Side-chain replacements in a nanobody designed against a bacterial BrnT family toxin

Target, the BrnT family toxin: MSAEFDPKKDAANIKKHGVSLAEGDGVLNDPLALTVEDVAAEGEQRFVTIGMNTFGSLMVVIHTPRGRGSRVISARKADPTEKRDYEKNV

Starting binder, a 117-residue nanobody: QWQLVESGGGLVQAGGSLRLSCTASGFALSNFDNGWYRQTAGNEREWVAFILRNSIKLKADSVKGRFTISRDNAKNTVYLQMNSLKPEDTAVYYCAAIYMGPSMASWGQGTPVTVSS

Folding the sequences together gives this model.
């Protein structure tokens, strides 16, 4: 599954977090990833996923369904506390 | 009857701290993913932090490093510790218990937080 993203949002994400939204694709394919639905979102479903990207970095990714795939809205590296919690539960 | 009751909101100076509490009755919070959301006037609710059933904690980028979510299963209560508060944190804060299988959520009534400059 390939994730899509908005190039303007990607540029902003790189500036803010040092990572491209393209790195979110591997996270969404991580079989150990954990996802919560953002139930406050009306109209468009949103999800928050924590998982490993293809380069071995643990990421937190916000995304929404698009056709058969997903659109990545935001991506960042997990912080040390999130990483510890993830490793304890996987 | 399932209920969530928030408390701990109020008026605080910028740079200050508040601790929000959300206590459930009628069900065990540990069986759900729990989240805090906030809403400012004229805007949609936005997620702030989650604590999942397996205790993984997630925080929105805007509050990372300043807010901490925790849960006390014995008291059936989830907490949001808010430090280094900014005027932009002014909102009504809502607690939710989320069941992902059938996409159910229970919401609290909301607790207002005002951060003055």
């Amino acid at each position: 599954m390939s994730a899509e993203f908005d190039p303007k949002k990607d540029a902003a994400n790189i500036k803010k977090h040092g990572v491209s939204l393209a790195e979110g694709d591997g996270v969404l394919n991580d079989p150990l990833a954990l996802t919560v639905e953002d139930v406050a979102a009306e109209g468009e479903q949103r999800f928050v996923t924590i998982g490993m990207n293809t380069f071995g970095s643990l990421m937190v990714v916000i995304h929404t369904p698009r056709g058969r795939g997903s659109r990545v809205i935001s991506a960042r590296k997990a912080d040390p506390t999130e990483k510890r919690d993830y490793e304890k539960n996987v | 009857q399932w209920q969530l009751v928030e408390s701990g909101g109020g008026l605080v100076q910028a740079g200050g701290s508040l601790r929000l509490s959300c206590t459930a009755s009628g069900f065990a919070l540990s069986n759900f993913d729990n989240g805090w959301y906030r809403q400012t006037a004229g805007n949609e609710r936005e997620w702030v932090a989650f604590i999942l059933r397996n205790s993984i904690k997630l925080k929105a980028d805007s509050v990372k490093g300043r807010f901490t979510i925790s849960r006390d299963n014995a008291k059936n209560t989830v907490y949001l510790q808010m430090n280094s508060l900014k005027p932009e944190d002014t909102a009504v804060y809502y607690c939710a218990a989320i069941y992902m299988g059938p996409s159910m959520a229970s919401w609290g009534q909301g607790t207002p937080v005002t951060v003055s400059s």

The site comprised a largely hydrophobic strand surface of the target (Leu34, Val36, Val48, Ile50), a loop bearing Val39 and Ala40, and a charged border including Lys16, Arg76, Asp79 and the helical residues Glu82 and Asp85. The binder met it mainly through its second complementarity-determining region (CDR2), its framework and CDR3. Numbering is sequential along each chain and follows no antibody scheme. All structures and binding effects were computed, and none was tested experimentally. Each variant was built on the current lead, the best design up to that point.

Binder leucine 52, which rested against target Val36, was changed to phenylalanine. The predicted result was a large improvement, and the variant became the current lead. The ring reached target Leu34, Thr35 and Ile50 as well as Val36, probably covering the hydrophobic surface more fully. Salt bridges also appeared from binder Glu44 and Lys57 to target Arg46 and Asp85, respectively.

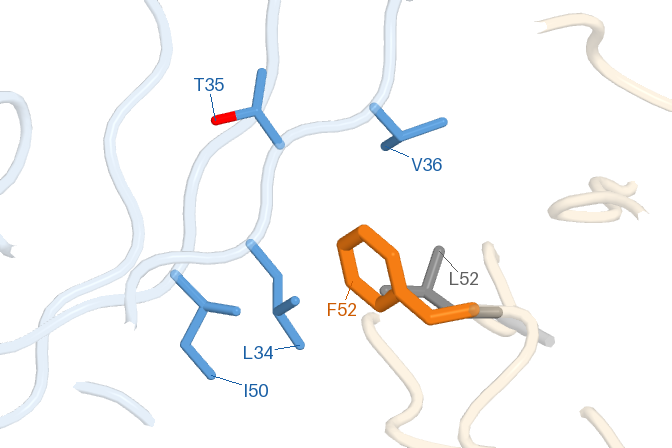
Leucine 52 to phenylalanine, with the old side chain in gray, the new one in orange, and target Leu34, Thr35, Val36 and Ile50 in blue. In every panel, a dashed line is a polar contact in that particular model; the description keeps to bonds found in a majority of the models.

Asparagine 54 to aspartate was combined with lysine 59 to glutamate. Binder Asn54 had grazed target Leu34 and Asn89, while Lys59 formed a salt bridge with target Asp79 and backbone hydrogen bonds to Arg76 and Glu82. The modeled complex was far less tightly bound than that of the current lead, which was kept. No reliable pose emerged. Repulsion between Glu59 and target Asp79 was a plausible cause, although the replacements were not tested separately.

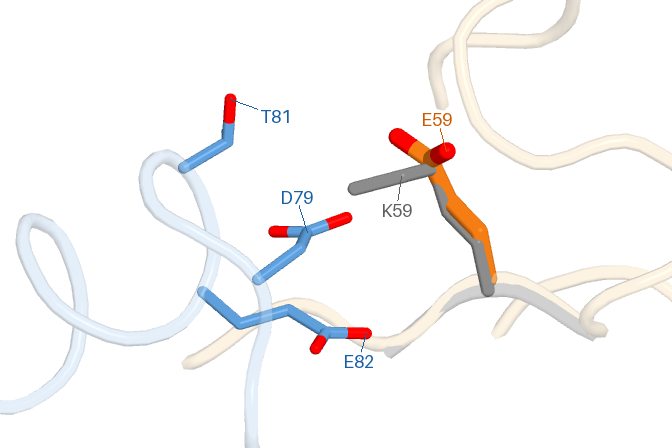
Lysine 59 to glutamate, laid onto the earlier design's pose, with target Asp79, Thr81 and Glu82.

Binder leucine 58, in contact with target Ile50, was changed to asparagine. Predicted binding deteriorated sharply, and leucine was retained. The variant could not be placed on the target with confidence, but a polar amide would probably shed water against this nonpolar surface without gaining hydrogen bonds in return.

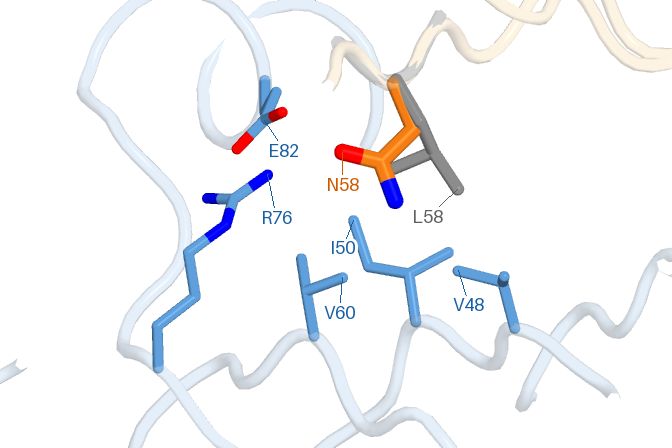
Leucine 58 to asparagine, laid onto the earlier design's pose, with target Val48, Ile50, Val60, Arg76 and Glu82.

Binder lysine 57, the salt-bridge partner of target Asp85, was changed to arginine. This replacement was expected to improve binding and was carried forward. Arg57 kept the salt bridge and added a backbone hydrogen bond to Asp85. Its broad guanidinium group may have paired with the carboxylate in a way that also seated the backbone better.

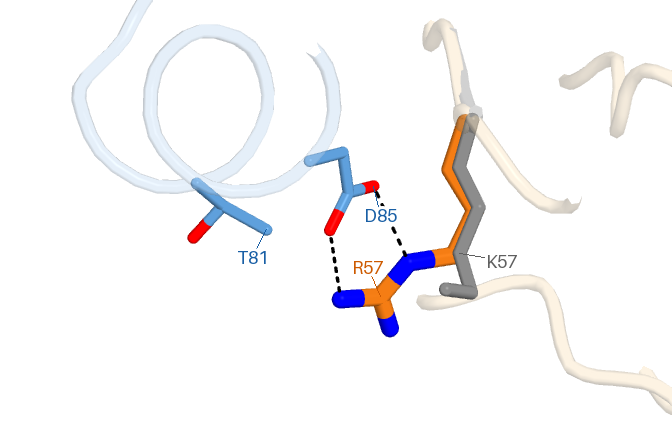
Lysine 57 to arginine, with target Thr81 and Asp85.

Binder asparagine 54, at the fringe of target Leu34 and Asn89, was changed to methionine. The variant was predicted to associate about as readily as the current lead and was not adopted. Met54 only brushed target Asn89, and binder Leu58 lost contact with target Val48. The longer side chain apparently found little to bury itself against.

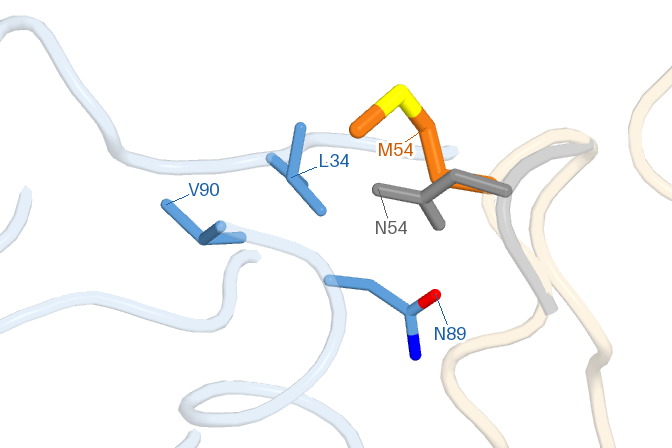
Asparagine 54 to methionine, with target Leu34, Asn89 and Val90.

Isoleucine 56 to valine was paired with methionine 104 to lysine. Binder Ile56 had touched target Leu34, Asp85, Tyr86 and Asn89, whereas Met104, in CDR3, scarcely reached target Val39. The pair was predicted to strengthen binding, and both entered the current lead. Val56 lay against target Leu34, Ile50 and Asp85. Lys104 contacted target Val39 and formed a salt bridge with Glu37, which lost its hydrogen bonds to binder Ser103. The gain could have come from the new charge pair, the altered packing or both.

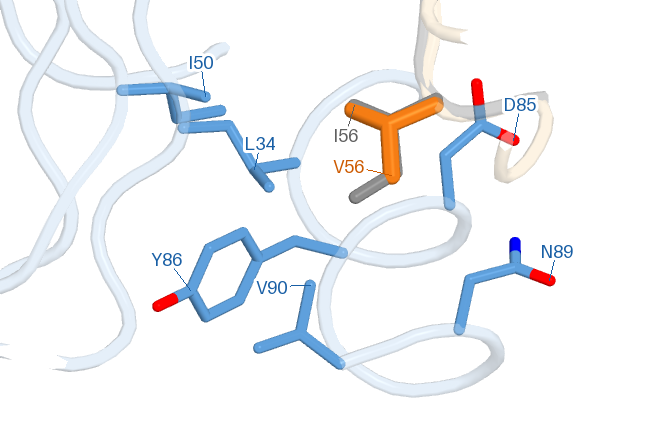
Isoleucine 56 to valine, with target Leu34, Ile50, Asp85, Tyr86 and Asn89.

Binder arginine 57, joined to target Asp85 by a salt bridge and a backbone hydrogen bond, was changed to asparagine. The computed outcome was a setback, so arginine stayed. Asn57 made only a hydrogen bond to Asp85, and packing shifted around binder Val56 and Leu58. A neutral amide seemed an incomplete substitute for a positive charge.

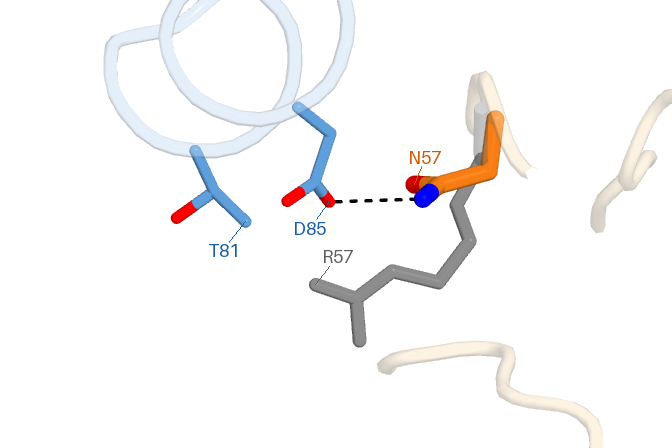
Arginine 57 to asparagine, with target Thr81 and Asp85.

Binder leucine 58, now lying against target Val48, Ile50 and Glu82, was changed to valine. The complex was predicted to be about as tight as before, and the current lead stood. Of those neighbors, Val58 reached only Ile50, suggesting that nonpolar character mattered more here than the full length of leucine.

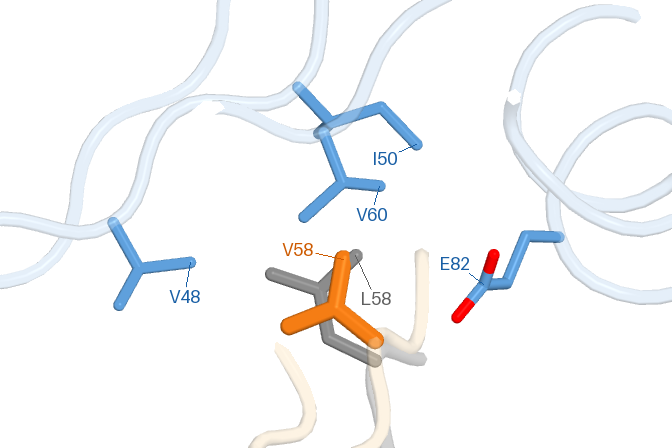
Leucine 58 to valine, with target Val48, Ile50, Val60 and Glu82.

Asparagine 54 to glutamate was combined with leucine 58 to isoleucine. Binder Asn54 had skimmed target Leu34, Asn89 and Val90, and Leu58 had contacted target Val48, Ile50 and Glu82. Modeled binding remained comparable, and neither replacement was kept. Ile58 preserved the contacts of leucine, as might be expected of an isomer, and Glu54 settled against target Leu34 and Asn89. Packing gained at binder Val56 may have been offset by losses at Trp47 and Lys64.

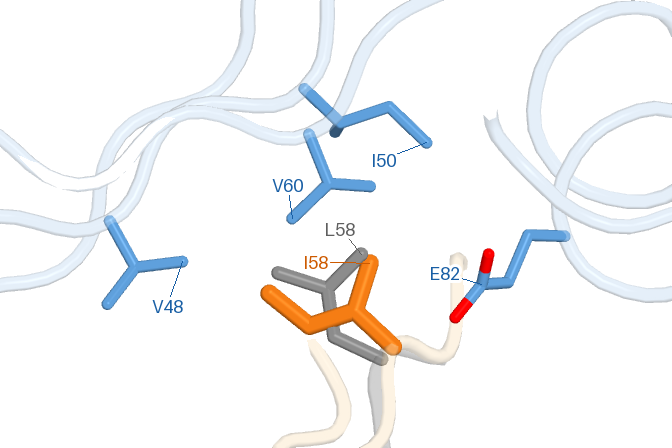
Leucine 58 to isoleucine, with target Val48, Ile50, Val60 and Glu82.

Binder leucine 58, with the same target neighbors, was next changed to tyrosine. This was expected to weaken binding greatly, and the variant was set aside. Tyr58 touched target Val48 and Val60 but no longer Ile50 or Glu82. Together with the other replacements here, this pointed to a space suited to small or medium aliphatic groups, with little tolerance for bulk or polarity.

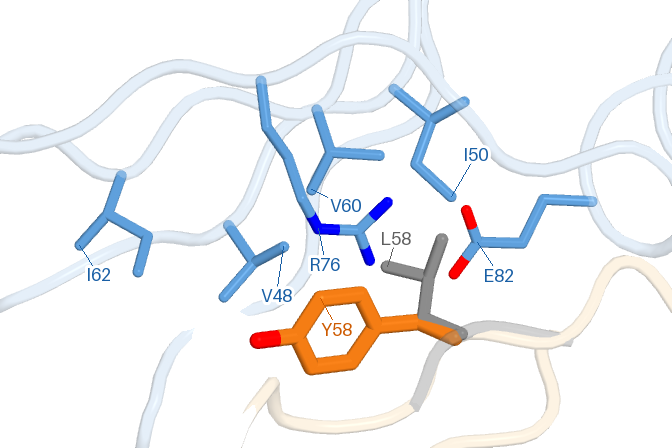
Leucine 58 to tyrosine, with target Val48, Ile50, Val60, Ile62, Arg76 and Glu82.

Binder arginine 57, still paired with target Asp85, was changed to aspartate. The variant was predicted to associate far less readily than the current lead and was dropped. Asp57 put a negative charge beside Asp85, binder Val56 lost its contact with that residue, and binder Glu44 lost its bonds to target Glu42 and Arg46. The decline from positive through neutral to negative side chains supported an electrostatic explanation.

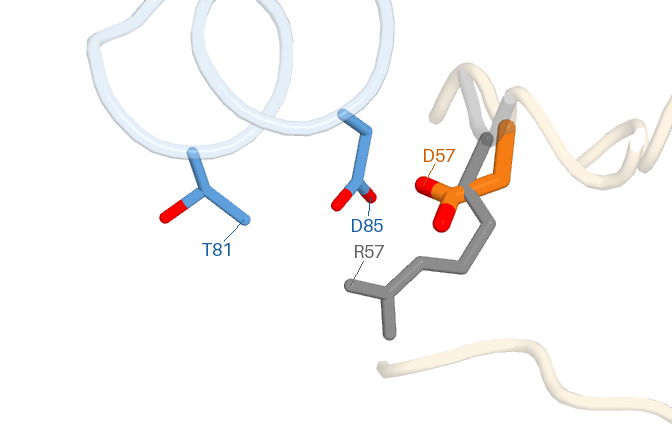
Arginine 57 to aspartate, with target Thr81 and Asp85.

Binder phenylalanine 50, a CDR2 residue resting on target Val36, was changed to tyrosine. The calculations left binding essentially unchanged, and phenylalanine was retained. Tyr50 contacted target Val36 and Val48, while binder Trp47 lost contact with target Asp38. There appeared to be room for the hydroxyl but no benefit from it.

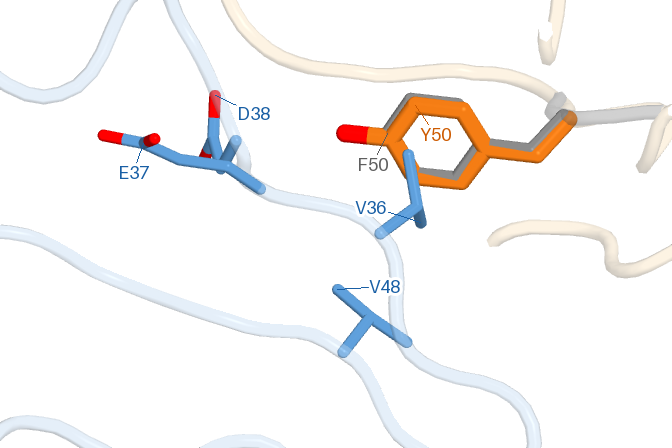
Phenylalanine 50 to tyrosine, with target Val36, Glu37, Asp38 and Val48.

Phenylalanine 52 to leucine was paired with asparagine 54 to glutamine. Binder Phe52 had covered target Leu34, Thr35, Val36 and Ile50, and Asn54 had lightly touched target Leu34, Asn89 and Val90. The predicted change was neutral, and the current lead was kept. Leu52 held only target Leu34 and Val36, while Gln54 lay against Leu34 and Asn89. Given the earlier large gain from phenylalanine, the contacts did not fully explain this result. Gln54 or the replacements adopted in between may have compensated.

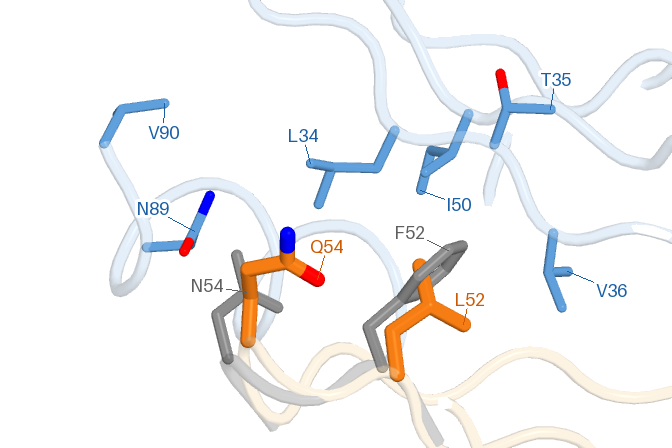
Phenylalanine 52 to leucine and asparagine 54 to glutamine, with target Leu34, Thr35, Val36, Ile50 and Asn89.

Asparagine 54 to proline was combined with serine 55 to glycine. Both binder residues had made only glancing contacts, Asn54 with target Leu34, Asn89 and Val90, and Ser55 with target Asp85 and Asn89. The modeled complex held about as tightly as that of the current lead, which remained in place. Pro54 rested on target Leu34 and Asn89, Gly55 grazed Asp85, and binder Val56 gained target Tyr86 and Asn89. This peripheral stretch seemed tolerant even of residues that alter backbone flexibility.

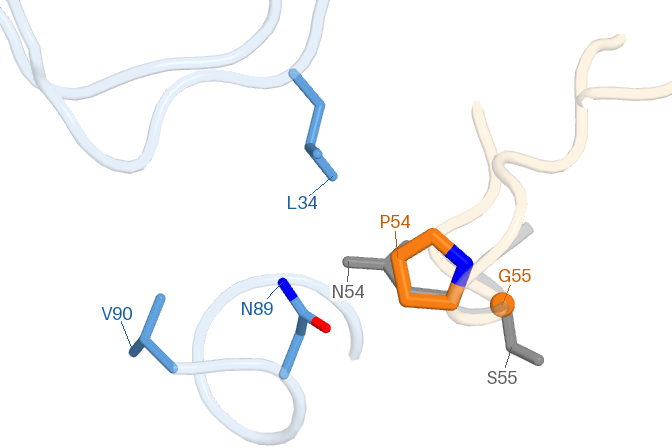
Asparagine 54 to proline and serine 55 to glycine, with target Leu34, Asn89 and Val90.

Binder glycine 101, a CDR3 residue without persistent target contact, was changed to proline. Predicted binding remained comparable, and glycine stayed. Pro101 likewise made no lasting contact, but target Glu37 exchanged its salt bridge with binder Lys104 for a hydrogen bond with Ser103, possibly an even trade.

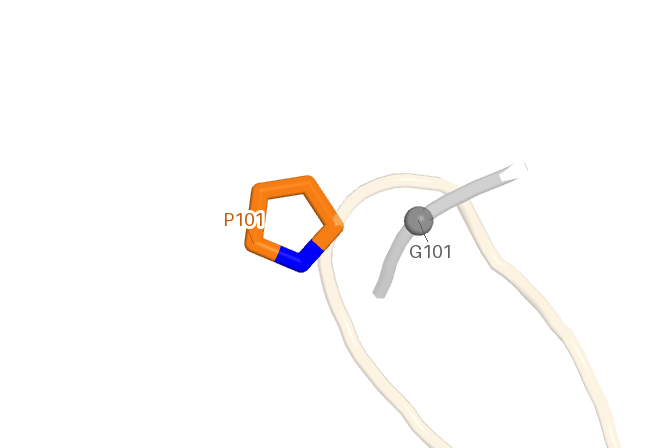
Glycine 101 to proline, with no target residue near enough to be drawn.

Binder aspartate 33, in CDR1 and against target Val36, was changed to serine. This was expected to leave binding much as it was, and it was not carried forward. Ser33 scarcely reached Val36, binder Asn54 gained contact with target Asn89, and binder Leu58 lost target Glu82. The contact between aspartate and a nonpolar valine had probably contributed little.

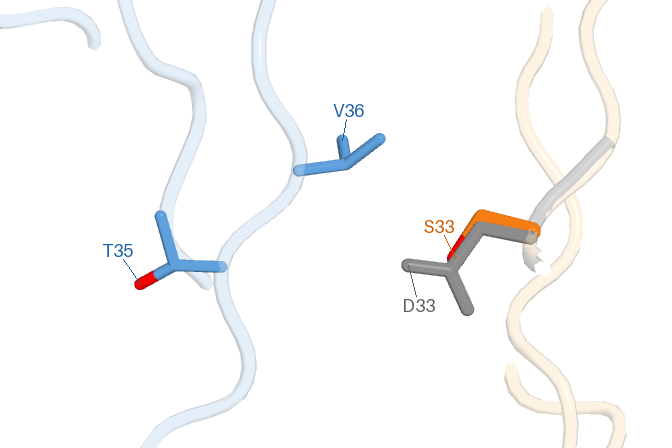
Aspartate 33 to serine, with target Thr35 and Val36.

Binder phenylalanine 52, seated on target Leu34, Thr35, Val36 and Ile50, was changed to tyrosine. The variant was predicted to associate far less readily than the current lead and was rejected. Tyr52 kept those contacts and added hydrogen bonds to the target backbone at Leu34 and Val48, so its own contacts did not account for the loss. Elsewhere, binder Tyr37 and Glu44 lost hydrogen bonds to target Asp38 and Glu42, respectively. Accommodating the hydroxyl may have shifted the binder or cost more in desolvation than the new bonds repaid.

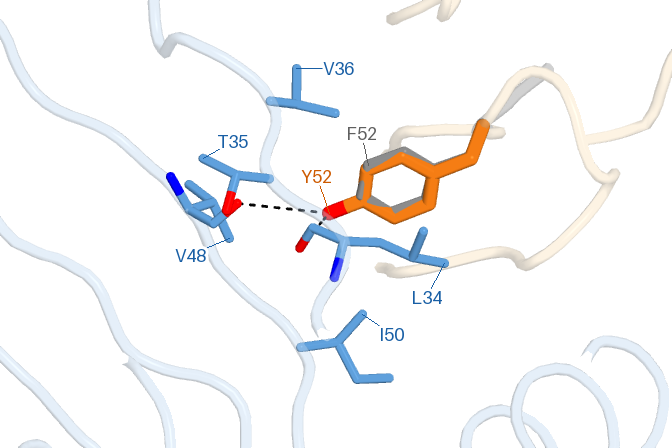
Phenylalanine 52 to tyrosine, with target Leu34, Thr35, Val36, Val48 and Ile50.

The best design overall carried leucine 52 to phenylalanine, isoleucine 56 to valine, lysine 57 to arginine and methionine 104 to lysine. It was predicted to bind far better than the starting binder, and its interface was modeled with confidence.

Final binder: QWQLVESGGGLVQAGGSLRLSCTASGFALSNFDNGWYRQTAGNEREWVAFIFRNSVRLKADSVKGRFTISRDNAKNTVYLQMNSLKPEDTAVYYCAAIYMGPSKASWGQGTPVTVSS

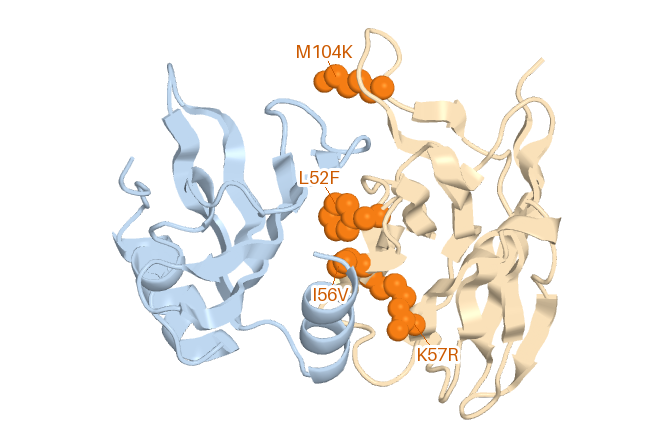
The whole final complex, with the target in pale blue, the binder in pale orange and the side chains that differ from the start as orange spheres.

Against this target, the predictions favored a hydrophobic CDR2 center bordered by complementary charges. On the target's strand surface they favored phenylalanine at binder position 52 and an aliphatic residue at 58, and accepted phenylalanine or tyrosine at 50. At the acidic border they favored a positive residue, preferably arginine, at 57 facing target Asp85, and probably lysine at 59 facing target Asp79. Binder Val56 and Lys104 were supported only as a pair. Binder Tyr37, Trp47, Ile98, Ala105 and Trp107 packed around target Asp38 to Ala40, and binder Glu44 and Asp61 supplied salt bridges, although none of these was varied. The replacements tried at binder positions 33, 54, 55 and 101 offered no predicted gain. The predictions argued against tyrosine at 52, a polar or bulky aromatic residue at 58, and loss or reversal of the positive charge at 57, with reversal at 59 probably also best avoided.